# A helical minibinder against a Burkholderia DUF1488 protein

We start with an 82-residue helical minibinder, set against a DUF1488 family protein from Burkholderia. It rests on the target mainly through its second and fourth helices.

The target: MTKTSWEPAMSQGIEFVRKWDTTGDAVRFRVRVDGQDHDGRISHTALIFVSGQNPQTIDYGKAFSENLQKILEIVDWVIRRGAINPDGFWISERDVRRRP

The starting binder: SLAEFERLVRLFIYLKEQGDPANIYVADRISDKLYKKLFSPERREYKKILYKYADDPDIREILRDAEELDRLIERSRREARQ

In silico complex, binder last:
């Protein structure tokens, strides 16, 4: 039983596990896909474009939480195509635009 | 500084041209630093530097994104004036 209930749109095989408060230029988080945990990051620039928020005032943690369903859809697509680097997945602004 | 920004732009282009995953990963991290200057009050001056490299398709993509960033910023300013 998870603490968070998310509407399962197209991400029934993907679950959000947790988020870290990290320093730098990204939000680090963990997801579970087909029973397997994957760590990775979504860049601040990607969060701006996925949320449509003002880049000068955006709260990145809130933008992440408010857009979690969309972010999980992007991560699911990235993981399933096998585009993972040695440090885990990285979601850039390009991934936000290129997802079908 | 503007000179430091231009060095990052050149490095970004170089790393993307290498094409391997490790260099692309670093380039994507650098692009976030470039975008941060495009949110700043000095964004007009940084954008002028990007135009010097507009033949590069990745730089053209960043310039298109800069237009969207300007719209996001200006929308908030218009709302504040109302």
């Amino acid at each position: 039983m998870t603490k968070t209930s998310w509407e399962p749109a197209m991400s029934q095989g993907i679950e959000f596990v947790r988020k870290w408060d990290t320093t730098g230029d990204a939000v680090r988080f963990r997801v579970r896909v087909d029973g397997q945990d994957h760590d990775g990051r979504i860049s601040h620039t990607a969060l701006i474009f996925v949320s449509g928020q003002n880049p000068q005032t955006i709260d990145y943690g809130k933008a992440f939480s408010e857009n979690l369903q969309k972010i999980l859809e992007i991560v699911d697509w990235v993981i399933r195509r096998g585009a993972i680097n040695p440090d885990g997945f990285w979601i850039s602004e390009r991934d936000v635009r290129r997802r079908p | 500084s503007l000179a430091e920004f231009e060095r990052l732009v050149r490095l970004f282009i170089y790393l993307k041209e290498q094409g391997d995953p490790a260099n692309i990963y670093v380039a994507d991290r650098i692009s976030d630093k470039l975008y941060k200057k495009l949110f700043s009050p000095e964004r007009r001056e940084y954008k002028k530097i990007l135009y010097k490299y507009a033949d590069d398709p990745d730089i053209r993509e960043i310039l298109r994104d800069a237009e969207e960033l300007d719209r996001l910023i200006e929308r908030s300013r218009r709302e504040a004036r109302q």

Every structure and every change in binding we discuss is a computed prediction, and none has been measured.

The binder's helix 2 runs from the target's W90 past T45 and F49 to P55, forming salt bridges to target R94 and D25. Helix 4 pairs with target R97, covers F49 and follows the target loop from G52 to Q56. Each variant is built on, and compared with, the best design so far, which we call the working design.

## Around target W90, R94 and F49

We begin with Y25K, D28F, K36Q and E61Y. Binder Y25 packs against target N85 and W90, D28 and E61 pair with target R94 and R97, and K36 grazes target D25 and H44. From what the model says, this set likely diminishes binding. K25 finds target D87, Q36 skims D25, and the new aromatics lie against the arginines. Binder D58 picks up R94, but trading the original salt bridges for packing may be a poor exchange.

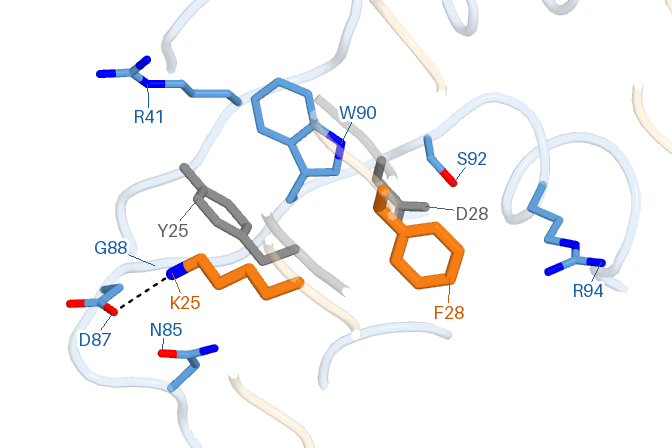
Y25K and D28F near target N85, D87, W90 and R94, with old side chains in gray, new ones in orange and target residues in blue. Here and below, any dashes link polar atoms that lie close in one sampled model; only those that persist from model to model count as bonds in the text.

Now take Y25T alone, replacing the ring that lies on target N85 and W90. The predicted call is no real change, so we keep the tyrosine. Threonine only brushes N85, which suggests that the ring's packing is dispensable.

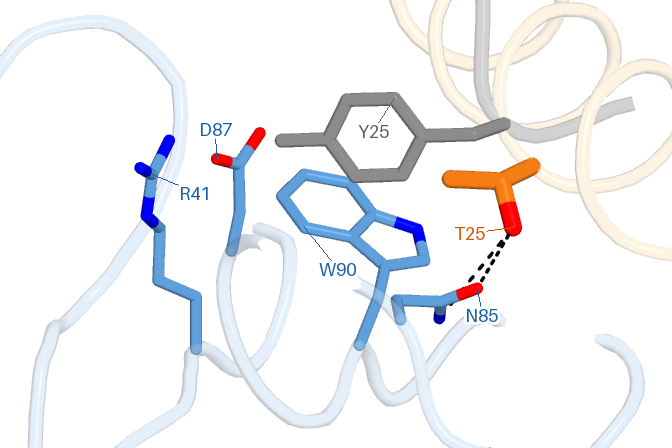
Y25T beside target N85 and W90.

Next come D28L, L72M and I73V. Binder D28 pairs with target R94, L72 rests on target G52 and P55, and I73 on P55 and Q56. These mutations leave us with a weaker predicted binder. L28 settles on target W90 and S92 as binder D58 takes over R94, M72 turns to target F49, and V73 keeps the isoleucine's partners. Losing either the aspartate or the leucine's fit on the loop could be responsible.

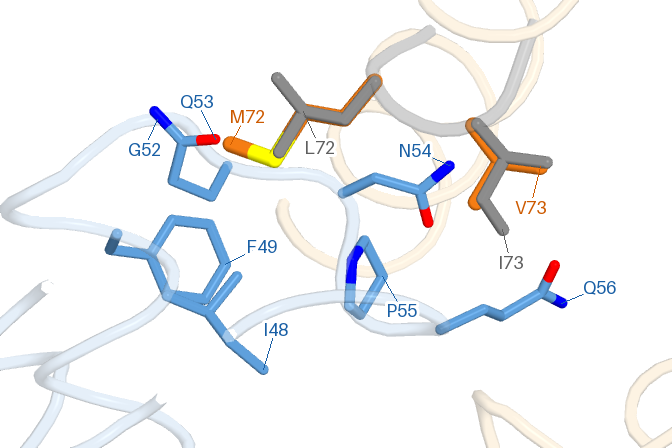
L72M and I73V by target F49, G52, P55 and Q56.

D65M replaces an aspartate that touches target F49 and forms a salt bridge with R97. With methionine, the binder appears in the model to hold just as tightly, and the mutation is set aside. M65 packs on both residues, while binder L69 loses target P55. The charge at 65 seems optional, perhaps because binder E61 also pairs with R97.

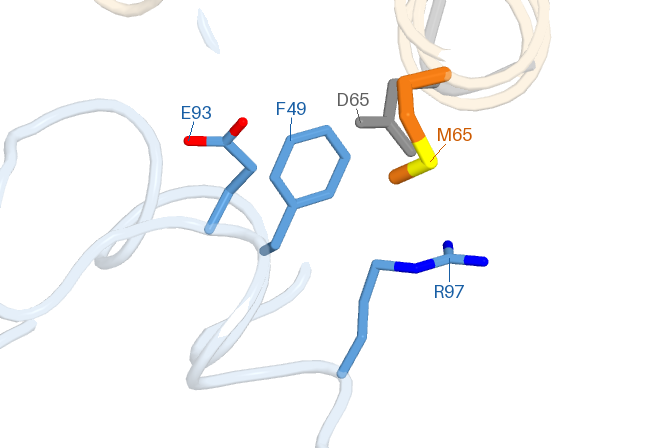
D65M with target F49, E93 and R97.

## Along helix 2 and the target loop

Consider R29D, K36N and R43N. Binder R29 pairs with target D25 and lies on W90, though close to the positive R41. K36 grazes target D25 and H44, and R43 grazes Q56. The model says this combination likely weakens binding. N36 still skims D25, N43 has no steady partner, and binder D58 gains target R94. The chief suspect is D29, which turns an attraction to target D25 into a repulsion.

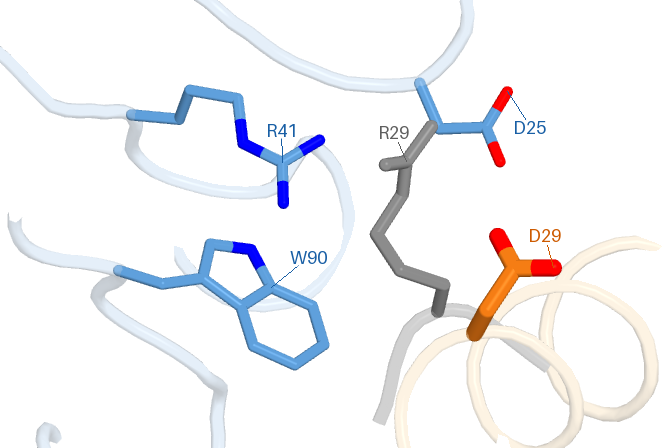
R29D among target D25, R41 and W90.

We then look at R43H, changing only that helix 3 residue with its faint touch on target Q56. The prediction is that it does nothing much to binding, and we leave it behind. H43 makes no lasting contact, and binder K16 now lies near target R98. Position 43 looks peripheral.

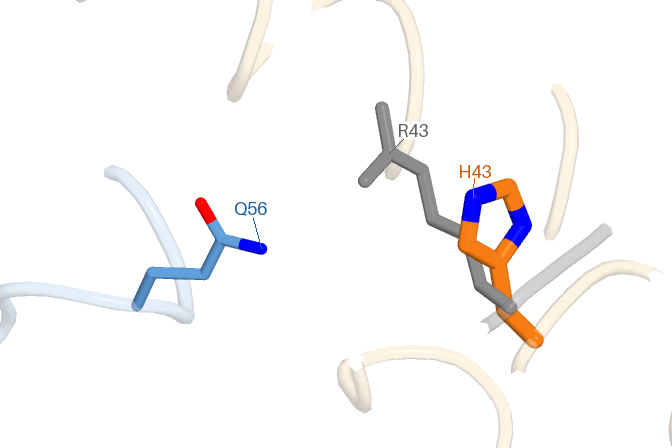
R43H and target Q56.

Here are R29K, S31A, Y35R and E68R. Binder R29 holds target D25 and W90, S31 hydrogen-bonds to target E93, Y35 lies across T45, F49 and E93, and E68 touches F49. Together they leave a far weaker binder by prediction. The model cannot place it reliably, so we have no new contacts to read. Removing a central ring while adding positive charge near target R97 is a plausible cause, though we cannot separate the mutations.

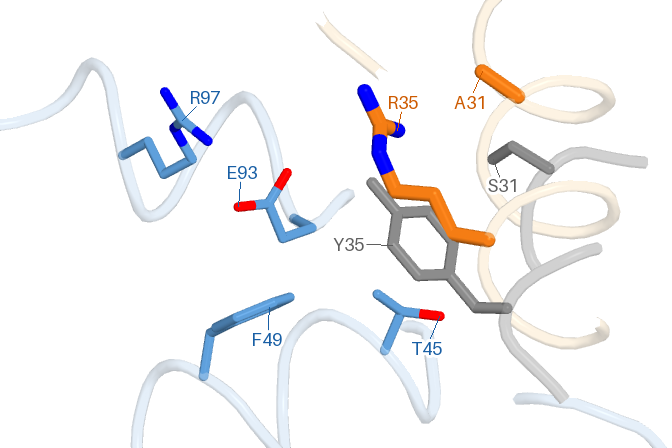
Y35R and S31A with target T45, F49, E93 and R97.

On helix 4 we have L69Y, L72I, S76H and R77F. The binder's leucines cover target F49, G52 and P55, S76 hydrogen-bonds to target N54, and R77 skims Q56. With these mutations, the binder is expected to bind much less tightly. Again no trustworthy placement emerges. Several bulky rings may simply be too much for a helix lying so close to the loop.

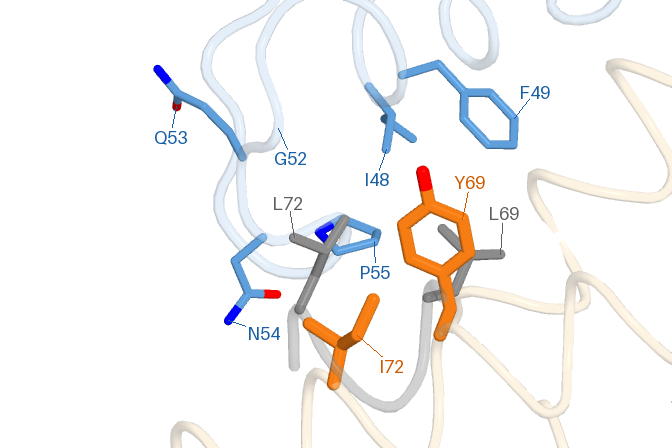
L69Y and L72I against target F49 and the loop from G52 to P55.

The next variant combines R29A, E61V, E68F and L72I. Binder R29 and E61 pair with target D25 and R97, E68 touches target F49, and L72 sits on G52 and P55. Going by the model, binding likely falls. A29 hardly reaches D25 or W90, and V61 loses touch with the target. F68 stays on F49, I72 moves to target N54, and binder D28 gains packing on W90. The lost salt bridges probably outweigh that packing, though the change at 72 may also cost something.

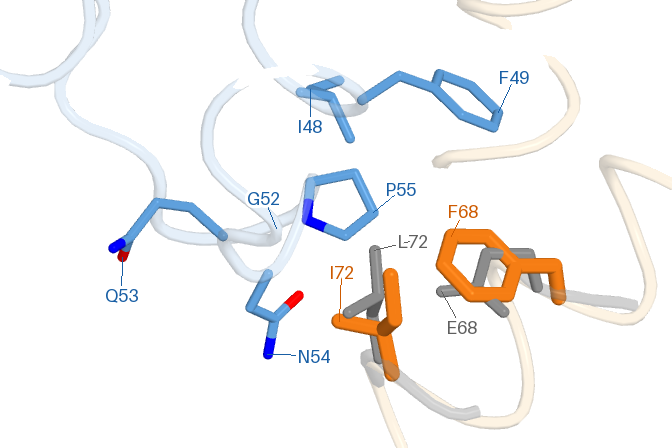
L72I and E68F beside target F49, G52, N54 and P55.

Look now at E68D, shortening the binder side chain that touches target F49. Our predicted call is unchanged binding, so the glutamate stays. D68 no longer reaches the target steadily, and that contact evidently contributes little.

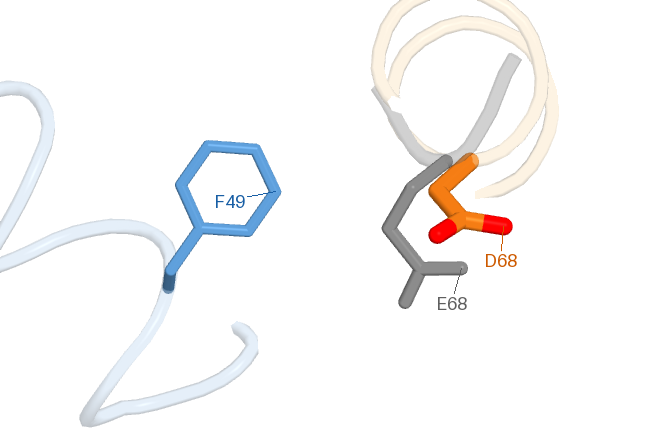
E68D near target F49.

## The rim and the face over target T45

V26K changes a helix 2 residue with no steady target contact. It leaves the binder stronger in the prediction and becomes our working design. The lysine has no steady partner either, so the contacts do not explain the gain.

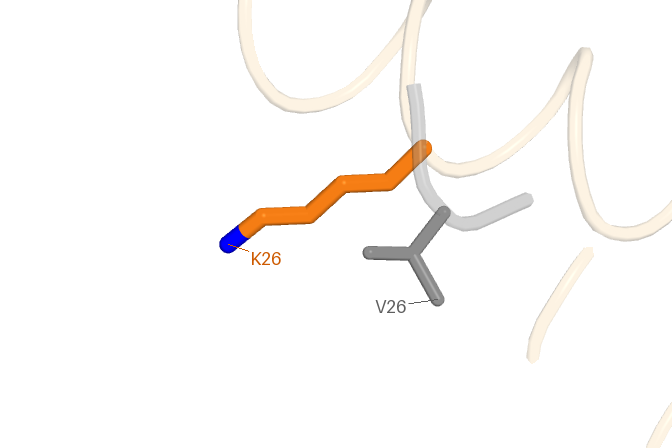
V26K, with no target residue near enough to draw.

To this we add K36R, D65G and S76G. Binder K36 now packs on target D25, D65 engages target F49 and R97, and S76 hydrogen-bonds to N54. With all three, the modelled binder appears to bind more tightly, and we carry them forward. R36 only brushes target D25 and H44, and the glycines barely reach their old partners. Elsewhere, binder Y35 and the backbone of E61 hydrogen-bond to target R97, binder D58 pairs with R94, and L69 loses P55. Glycine usually costs a helix some stability, but here the extra room may let neighbours settle around R97.

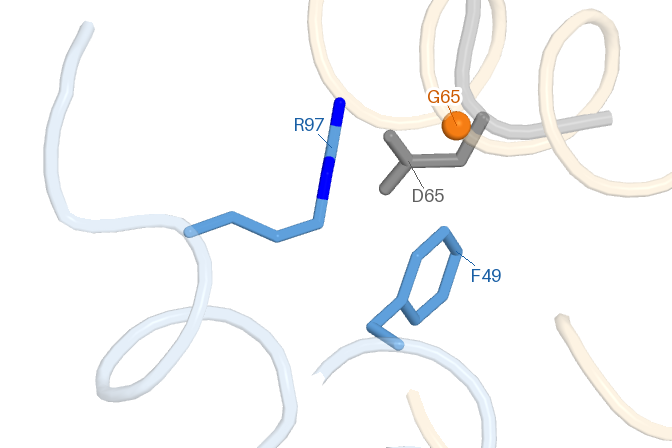
D65G with target F49 and R97.

Next are K16Q, E68N and R75L. Binder K16 sits near the like-charged target R94, E68 touches target F49, and R75 hydrogen-bonds to the backbone of G52. The model indicates that this likely diminishes binding. Q16 does hydrogen-bond to R94, but N68 scarcely meets F49 and L75 loses contact. Binder D32 also rearranges against target S43 and T45. Since E68D gave up F49 at no apparent cost, the lost R75 bond is a reasonable suspect.

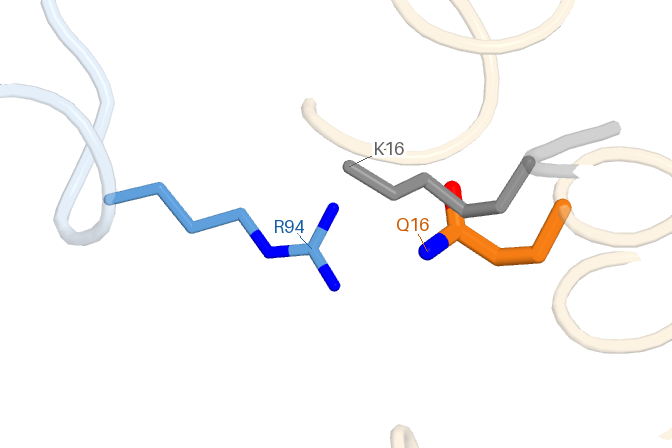
K16Q beside target R94.

Now we examine Y25R, D32L, I73V and R81N. Binder Y25 lies on target N85 and W90, and D32 hydrogen-bonds to target S43 and T45 while sitting near the negative D25. I73 packs on target P55 and Q56, and R81 has no steady contact. The predicted call is enhanced binding, giving us a new working design.

The binder shifts on the target. R25 packs on target W90 despite nearby R41, L32 lightly touches H44, T45, I48 and Y60, V73 moves to Q53 and N54, and N81 stays free. Binder D28 takes up the bonds to target S43 and T45, while R29 leaves W90 and R41. The benefit may come from removing an acid beside target D25 while keeping those bonds satisfied, although no mutation is tested alone.

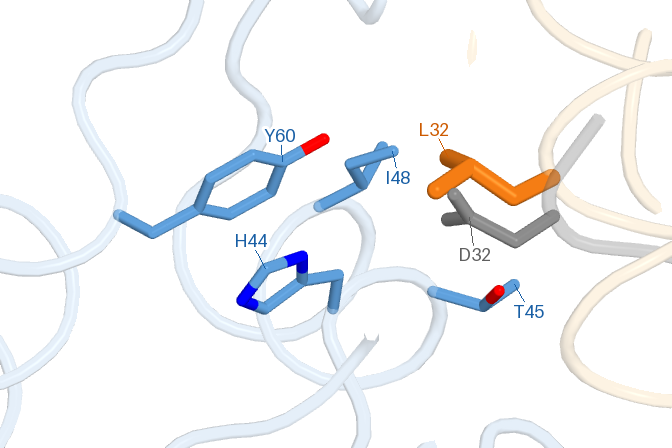
D32L near target H44, T45, I48 and Y60, with the old binder laid onto the new pose.

## Target R97, helix 3 and the flanks of helix 2

Take L2E, E61D and E67D. Of these binder residues, only E61 has a steady contact, its salt bridge to target R97. The set leaves an equally good binder by prediction and is not kept. D61 retains the bridge and adds a backbone hydrogen bond to R97, but lies near the acidic target E93. The other two remain off the interface. Either acid seems to serve at 61.

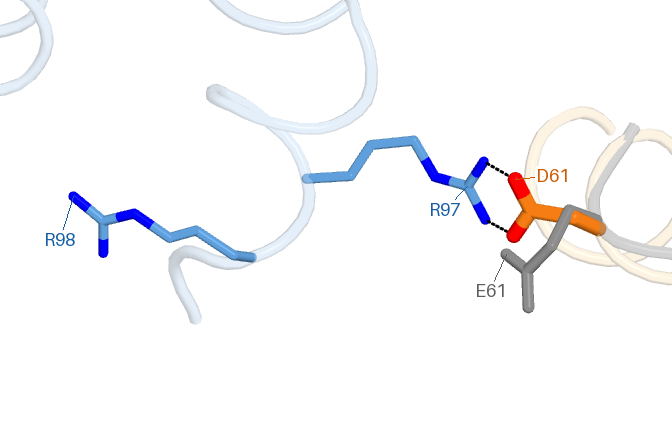
E61D with target R97 and R98.

K52R alters a binder residue in helix 3 that has no steady partner. With arginine, the computed binding appears just as tight, so we retain the lysine. R52 likewise stays clear of the target, as we might expect of a conservative swap there.

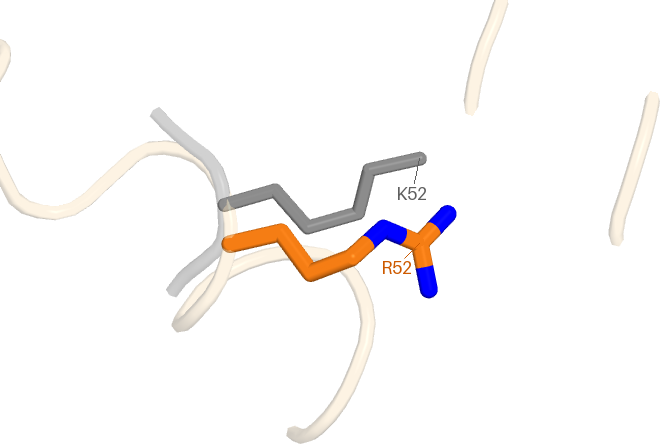
K52R, with no target residue close enough to show.

Then come S31R, R36K and F39R. Binder S31 grazes target T45 and E93. In the shifted pose, R36 packs on target P55 and hydrogen-bonds with the loop at P55 and Q56, and F39 also rests on P55. From what the model says, binding likely weakens. R31 bonds to target S92 and E93 but approaches the positive R94. K36 loses contact, R39 hydrogen-bonds to target T45 and Q56, and binder D28 loses its backbone bond to T45. New polar contacts apparently fail to make up for uncovering the proline.

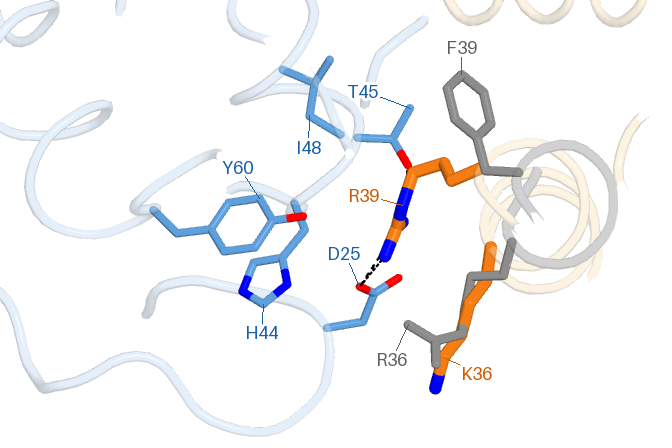
F39R and R36K with target D25, H44, T45, I48 and Y60, the old binder laid onto the new pose.

We turn to I24L, L32H and V73I. Binder I24 has no steady contact, L32 lightly meets target H44, T45, I48 and Y60, and V73 packs on target Q53 and N54. Here the predicted call is sharply reduced binding. The pose moves again: H32 hydrogen-bonds to target D25 and T45, I73 returns to P55 and Q56, and L24 stays free. Binder R25 trades target W90 for N85, while D28 loses its bond to S43 and its backbone bond to T45 and nears the acidic D95. Histidine may be displacing D28, though restoring isoleucine at 73 could also drive the shift.

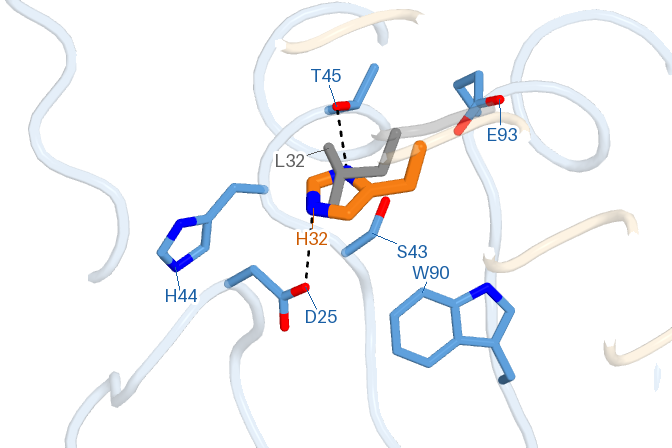
L32H among target D25, S43 and T45, with the old binder laid onto the new pose.

## The whole interface

Our best design carries Y25R, V26K, D32L, K36R, D65G, I73V, S76G and R81N. It is predicted to bind far better than the starting design, and the model is confident about its interface.

The final binder: SLAEFERLVRLFIYLKEQGDPANIRKADRISLKLYRKLFSPERREYKKILYKYADDPDIREILRGAEELDRLVERGRREANQ

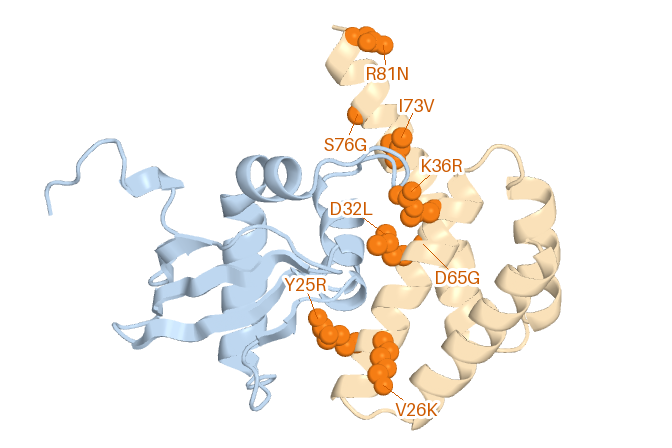
The final complex, with the target in pale blue, the binder in pale orange and side chains that differ from the start as orange spheres.

So what does this target want? The predictions favor covering its central surface with aromatic and aliphatic side chains: binder Y35 over target T45, F49 and E93, F39 on P55, L69 on I48 and F49, and L72 and V73 along G52 to N54. Around that core, they favor binder D28 bonded to target S43 and T45, R29 paired with D25, R36 reaching the loop at P55, and acids at 61 and 68 facing R97. Leucine at 32, glycines at 65 and 76, and arginine at 25 on target W90 suit this pose, though each arrives with other mutations. Lysine at 26 helps in the model for reasons we cannot see.

The predictions argue against an acid facing target D25, arginine in place of the binder's rings at 35 or 39, bulky rings crowding the loop, and histidine at 32. They also discourage exchanging the acids at 28 and 61 for hydrophobic residues. Each of these cautions comes from mutations made together, so each remains an inference.